User: The target is a polyketide cyclase from Gammaproteobacteria.

Target sequence: MTNSKIEFESFIKAHWSQEDKANAEAALTFVQQIMNDHNFDAIRDRFKGKNYKQHNRNMADGIEGVIKTMSDLVKNAPEFSYDVKYVFVDGAHVIVHSHATLKAAHRDDDSKGMNIIDTWKVEDGELVEHWDAVQGISMDMRLYNLFAGGKVRNTNGVF

Starting minibinder: SLFDQLSPKDQQLVREVRDEALRKGLTQDQIRKIVDELTENIAQGPSDDEKRQMVSDTFDFIAIVARANARANQ

Backbone model:
Amino acid sequence: MTNSKIEFESFIKAHWSQEDKANAEAALTFVQQIMNDHNFDAIRDRFKGKNYKQHNRNMADGIEGVIKTMSDLVKNAPEFSYDVKYVFVDGAHVIVHSHATLKAAHRDDDSKGMNIIDTWKVEDGELVEHWDAVQGISMDMRLYNLFAGGKVRNTNGVF
Amino acid sequence: SLFDQLSPKDQQLVREVRDEALRKGLTQDQIRKIVDELTENIAQGPSDDEKRQMVSDTFDFIAIVARANARANQ
Repeated sequence: MTNSKIEFESFIKAHWSQEDKANAEAALTFVQQIMNDHNFDAIRDRFKGKNYKQHNRNMADGIEGVIKTMSDLVKNAPEFSYDVKYVFVDGAHVIVHSHATLKAAHRDDDSKGMNIIDTWKVEDGELVEHWDAVQGISMDMRLYNLFAGGKVRNTNGVF
Repeated sequence: SLFDQLSPKDQQLVREVRDEALRKGLTQDQIRKIVDELTENIAQGPSDDEKRQMVSDTFDFIAIVARANARANQ
């Protein structure tokens, strides 16, 4: 109830092909499930037996790395949520630009939370590769990044 | 040190954060990282209101770290 709901139809662009729409929908469905609904069981089931190459060096590789990072975060911040602002599609790549906040009280306050750009590569409806750039806005988020940023958990490179 | 260069008022803000981190049982390394980062940001000369917001945000982060430490020790 306190977490954001993504209205996919509002992001559809007139120039998107059917494939572009499908790729954007795959990415936004994933964002809704993991970042907003915190439905880690659904994500684990969706990615069972599938590769997920992670380029954020502070997360372990594979979907289980994302699940671990997010489940640890939401144990202490159950209202953590993405407010998706922009979606771009270029071929197999989807870029999602979001304002992430830890508390419902921080929604719509751009002095709080994080400014996040995520890129996913989509192959045959599956998210197979992920990159991000994260700007901590508030002091707590800058500190979170400092504590997380010192530990390398994959060696895939950041590009 | 950069802390020693702060005004007495600003030093007190940093000490409030250190004391809260100690009270919540953070490790010395965790406290050092938090205090150093806050000191660097206060030293950049933000407004008094911004400093108070930084301290409030830092208390929120300390609470997150303290809960994580408690789970790790279980």

Expert: All structures and effects here come from comparing computer predictions of the complex, not from measurements.

User: What do the binder replacements E37Y, M54W and R71Q do? Glu37 lies against the target's Met139, Leu143 and Leu146, Met54 touches Met139, and Arg71 meets Lys75 and hydrogen-bonds to Asn76.

Expert: They are predicted to boost binding greatly, and this variant becomes the parent. Tyr37 keeps the old contacts and adds packing and a hydrogen bond with target Arg142, while Trp54 stays on Met139. Gln71 only grazes Lys75, and binder Arg67 loses its hydrogen bond to the Asn76 backbone. The aromatic rings may cover this largely hydrophobic patch better, though no replacement is tested alone.

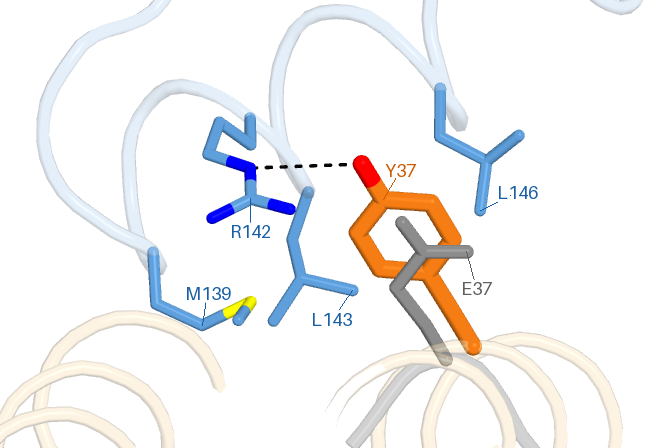
E37Y beside target Met139, Arg142, Leu143 and Leu146, with the old side chain gray, the new orange and the target blue. These views use one predicted model apiece and draw its polar contacts as dashes; the description keeps to bonds found in a majority of the models.

User: What about K33L, W54K and D57H? Lys33 touches target Phe147, and Trp54 covers Met139. Asp57 forms a salt bridge with target Lys112, hydrogen-bonds to the Met139 backbone and contacts Asp140.

Expert: The variant ranks far worse, with no reliable placement on the target. Removing both an aromatic ring and Asp57's charge pairing could be responsible.

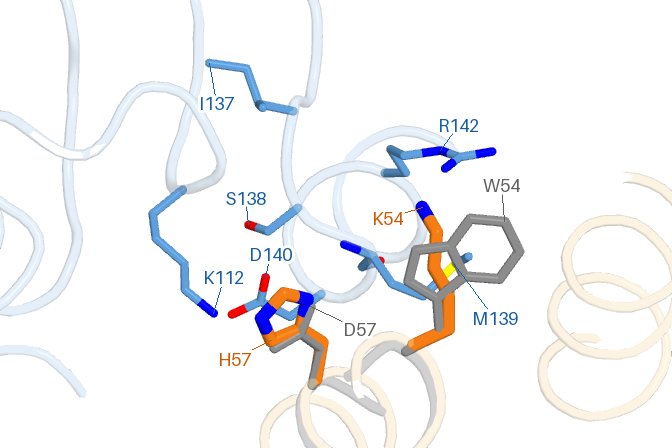
D57H and W54K overlaid on the parent's pose, near target Lys112, Met139 and Asp140.

User: And W54M with D57R, at those same positions by target Met139 and Lys112?

Expert: This pair is predicted to diminish binding sharply. Its contacts are uncertain, but Arg57 would put a positive charge near target Lys112, plausibly turning attraction into repulsion.

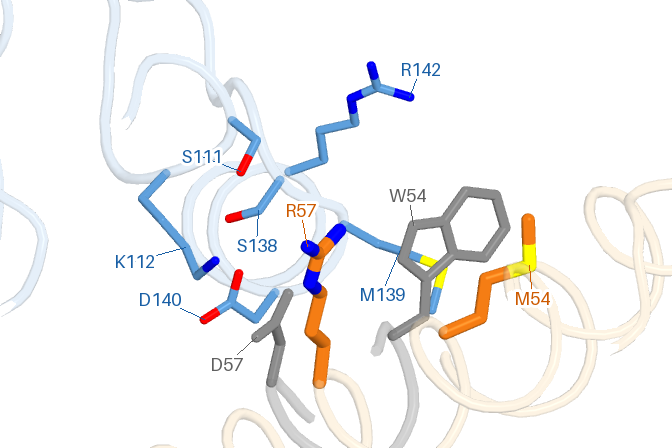
D57R and W54M with target Lys112, Met139 and Asp140.

User: Gln30 rests on target Phe147, which Val65 just brushes. How do Q30L and V65M fare?

Expert: They rank far worse. Leu30 still meets Phe147, while Met65 has no consistent target contact. These small differences do not explain so large a drop.

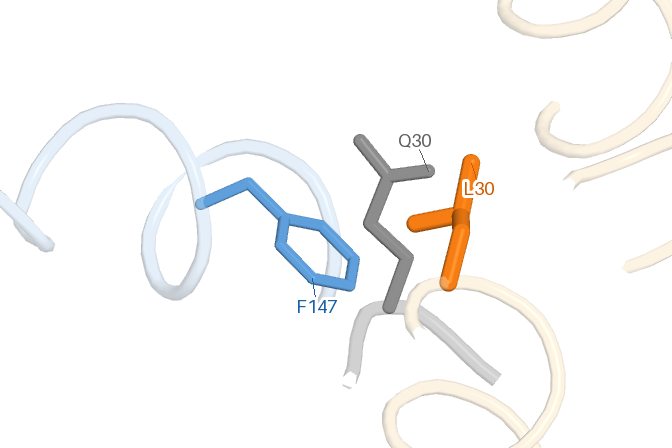
Q30L beside target Phe147.

User: What happens with W54G and F61M? Trp54 covers target Met139, and Phe61 sits among Asp140, Leu143, Tyr144 and Phe147.

Expert: Predicted binding diminishes greatly, and the binder's position becomes uncertain. Two large rings disappear from the interface, and flexible glycine may also destabilize the binder's third helix.

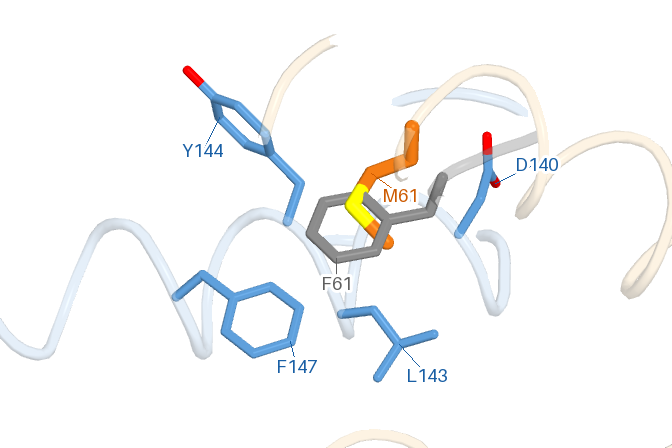
F61M among target Asp140, Leu143, Tyr144 and Phe147.

User: Consider L38I, T58W and F61Y. Leu38 grazes target Met139, while Thr58 and Phe61 both press against Leu143.

Expert: This variant ranks far worse and yields no dependable pose. Tryptophan may be too bulky for threonine's space, and tyrosine's hydroxyl may fit poorly in largely nonpolar surroundings.

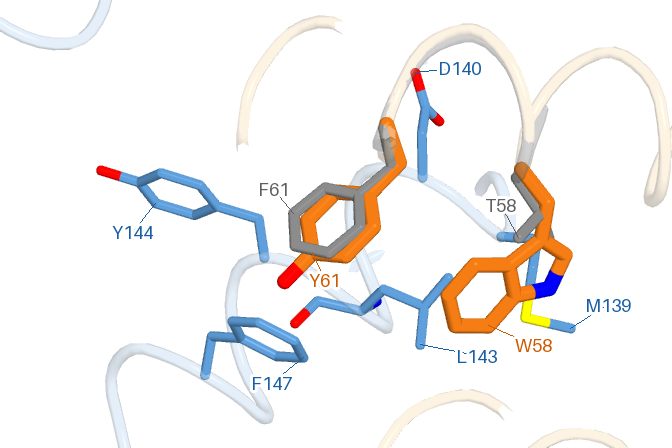
F61Y and T58W overlaid on the parent's pose, near target Leu143, Tyr144 and Phe147.

User: How about Q53W with F61L? Gln53 just reaches target Lys112, and Phe61's partners include the rings of Tyr144 and Phe147.

Expert: Binding is predicted to diminish steeply, with no trustworthy arrangement of the complex. Leucine is hydrophobic but may lack the broad, flat face this site suits. Trp53 could also contribute.

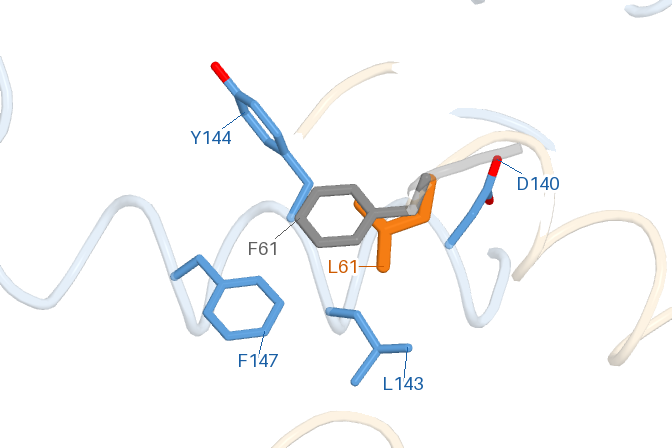
F61L with target Asp140, Leu143, Tyr144 and Phe147.

User: Gln53 and Ile64 make only glancing contact with target Lys112 and Asn76, respectively. What do Q53R and I64V do?

Expert: The pair ranks worse. Arg53 brushes target Ser111, and Val64 still skims Asn76. A positive charge near Lys112 may be unfavorable, and valine offers less surface for packing.

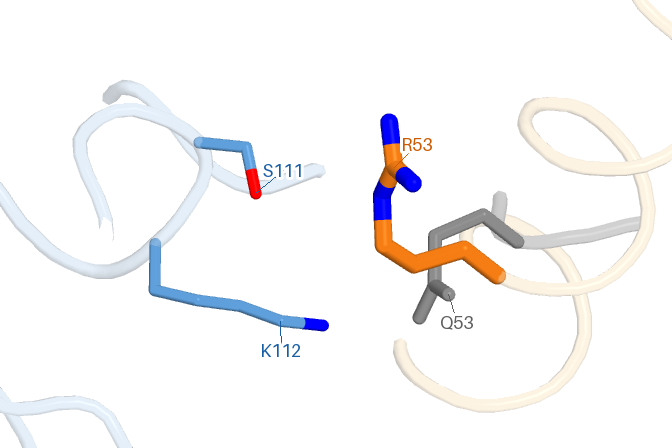
Q53R near target Ser111 and Lys112.

User: And N41D, Q53K and W54M? Asn41 hydrogen-bonds to target Arg142 and, like Trp54, touches Met139. Gln53 borders target Lys112.

Expert: Together they are predicted to diminish binding greatly. Asp41 gains a salt bridge with Arg142, and both it and Met54 contact Met139, but binder Tyr37 loses its hydrogen bond to Arg142. The bridge may come at that bond's expense, while the smaller Met54 and positive Lys53 could add costs.

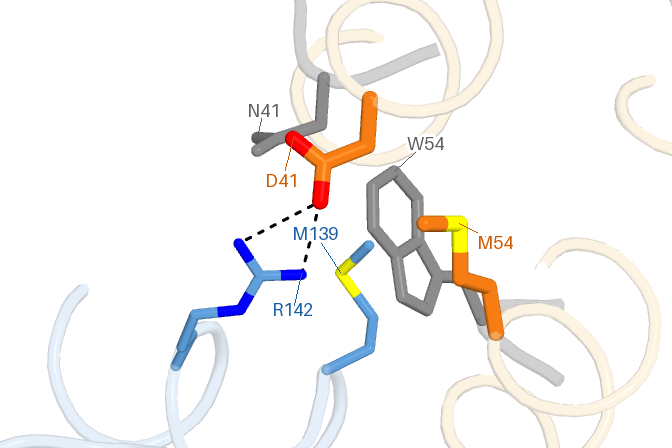
N41D and W54M beside target Met139 and Arg142.

User: Suppose Y37L accompanies Q53K. Tyr37 spans target Met139, Arg142, Leu143 and Leu146, while Gln53 skims Lys112.

Expert: That ranks far worse. Leu37 keeps the other partners but loses Leu146 and the hydrogen bond to Arg142. Lys53 grazes target Ser111, and binder Arg67 regains its bond to the Asn76 backbone. Tyrosine's reach and hydroxyl probably matter, though Lys53 may share the blame.

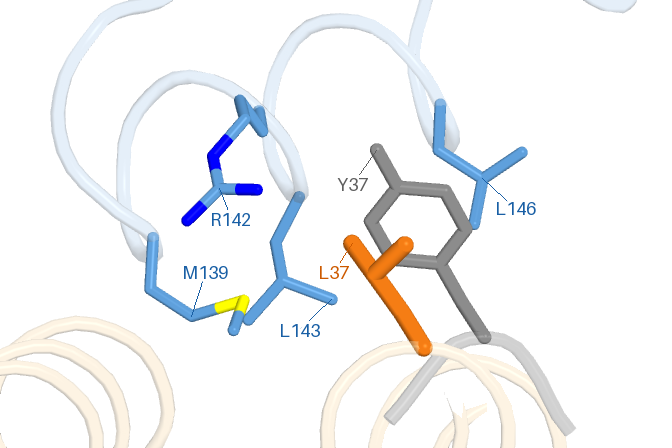
Y37L against target Met139, Arg142, Leu143 and Leu146.

User: What about L38F and D57A? Leu38 lightly contacts target Met139, and Asp57 links Lys112 with the Met139 backbone.

Expert: Predicted binding diminishes sharply. Phe38 finds no stable target partner, and Ala57 touches only Asp140. Binder Tyr37 and Asn41 both lose their hydrogen bonds to target Arg142, suggesting that losing Asp57's polar anchors, or adding bulk at 38, disturbs the neighboring interface.

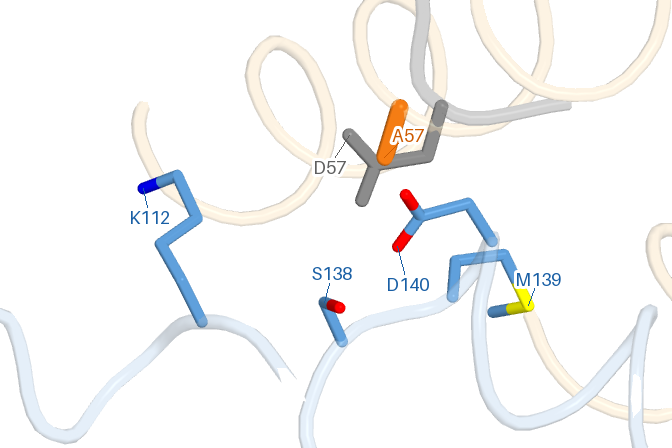
D57A near target Lys112, Ser138, Met139 and Asp140.

User: Ile34 nestles against target Leu143 and Phe147, and Trp54 against Met139. How do I34Y and W54D compare?

Expert: They rank worse than the parent. Both new residues keep those partners, but binder Gln30 and Phe61 lose Phe147, and Phe61 now meets target Ala148. The larger Tyr34 may crowd its neighbors, and charged Asp54 is probably a poor match for methionine.

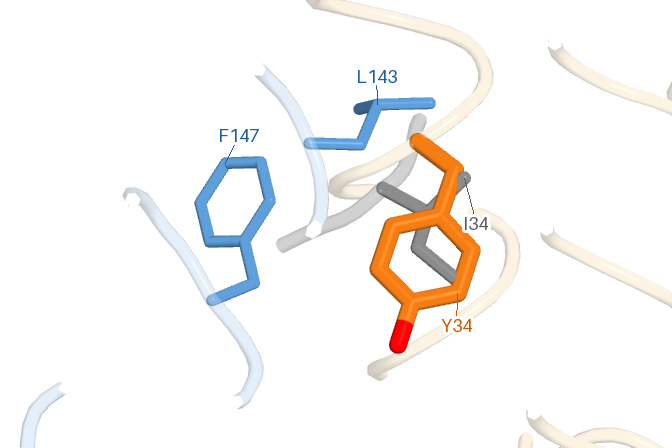
I34Y beside target Leu143 and Phe147.

User: What follows from Y37V, N41I and F61M? Tyr37 and Asn41 hydrogen-bond to target Arg142, and Phe61 lies against Leu143, Tyr144 and Phe147.

Expert: The variant ranks far worse and cannot be placed with confidence. Valine and isoleucine side chains cannot make those hydrogen bonds, which likely compounds the loss of the ring at 61.

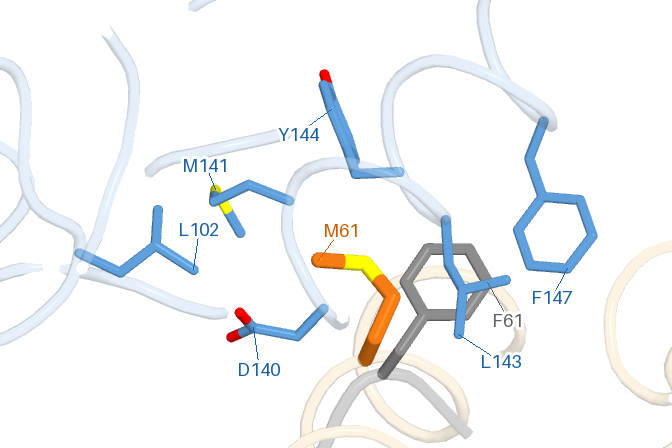
F61M near target Asp140, Leu143, Tyr144 and Phe147.

User: And N41D with D57T? Asn41 bonds to target Arg142, and Asp57 to Lys112 and the Met139 backbone.

Expert: These are predicted to diminish binding greatly, leaving the pose unresolved. Neutral threonine cannot replace the salt bridge, and Asp41 may again unsettle the bonding around Arg142.

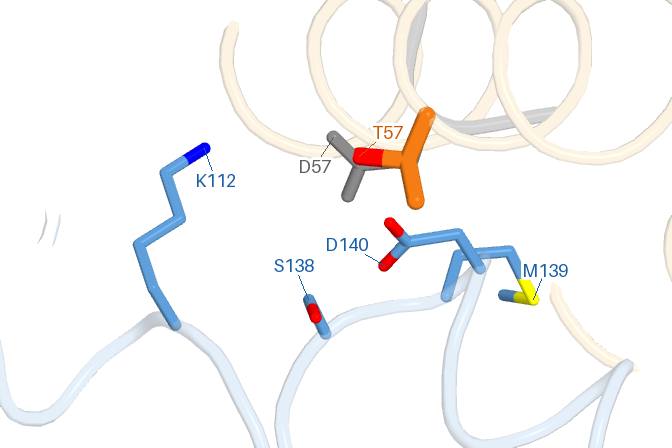
D57T overlaid on the parent's pose, by target Lys112, Met139 and Asp140.

User: How do Q53E and I64L fare? Gln53 lightly touches target Lys112, as Ile64 does Asn76.

Expert: They are predicted to boost binding, and this variant becomes the parent. Leu64 settles against Asn76, and binder Arg67 recovers its hydrogen bond to that residue's backbone. Glu53 only grazes target Ser111 and Lys112, without a salt bridge. Leucine's shape and a loose attraction between Glu53 and Lys112 may both help.

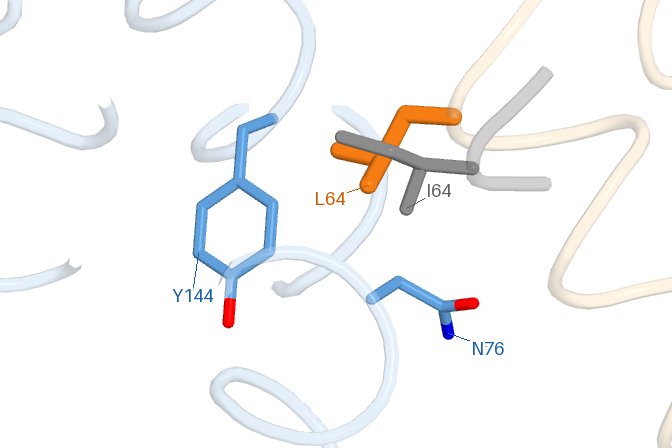
I64L with target Asn76 and Tyr144.

User: What about N41D, E53Y and F61H? Asn41 contacts target Met139 and Arg142, Glu53 skims Ser111 and Lys112, and Phe61 meets Asp140, Leu143, Tyr144 and Phe147.

Expert: This ranks far worse than the new parent, with no reliable pose. Histidine is smaller and more polar than phenylalanine and may suit that site poorly, although the other replacements could matter too.

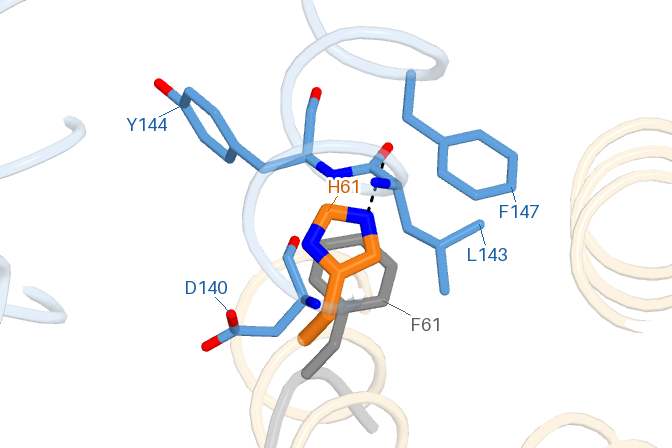
F61H among target Asp140, Leu143, Tyr144 and Phe147.

User: Which design ranks best overall?

Expert: The one carrying E37Y, Q53E, M54W, I64L and R71Q. It ranks far better than the start and has a confidently predicted interface.

Its sequence: SLFDQLSPKDQQLVREVRDEALRKGLTQDQIRKIVDYLTENIAQGPSDDEKREWVSDTFDFIALVARANAQANQ

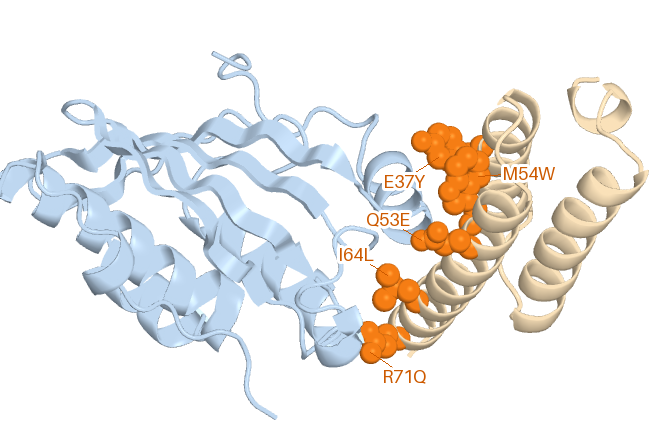
The final complex, with the target pale blue, the binder pale orange and side chains that differ from the start as orange spheres.

User: What does this target want from a binder?

Expert: The predictions favor hydrophobic cover for the target's Met139, Leu143, Tyr144, Leu146 and Phe147, supplied by the binder's second and third helices. Aromatic Tyr37, Trp54 and Phe61 provide much of it, alongside the more compact Ile34 and Thr58.

Around that patch, they favor hydrogen bonds from binder Tyr37 and Asn41 to target Arg142, and acidic residues at 57 and 60 to pair with target Lys112 and Lys103. At the edge, binder Leu64 and Arg67 suit target Asn76.

They disfavor variants that replace Phe61, Asp57 or Tyr37, shrink Trp54, or put aspartate at 41, positive charge at 53, or large rings at 34, 38 or 58. Every variant combines replacements, so each preference for a single position remains an inference.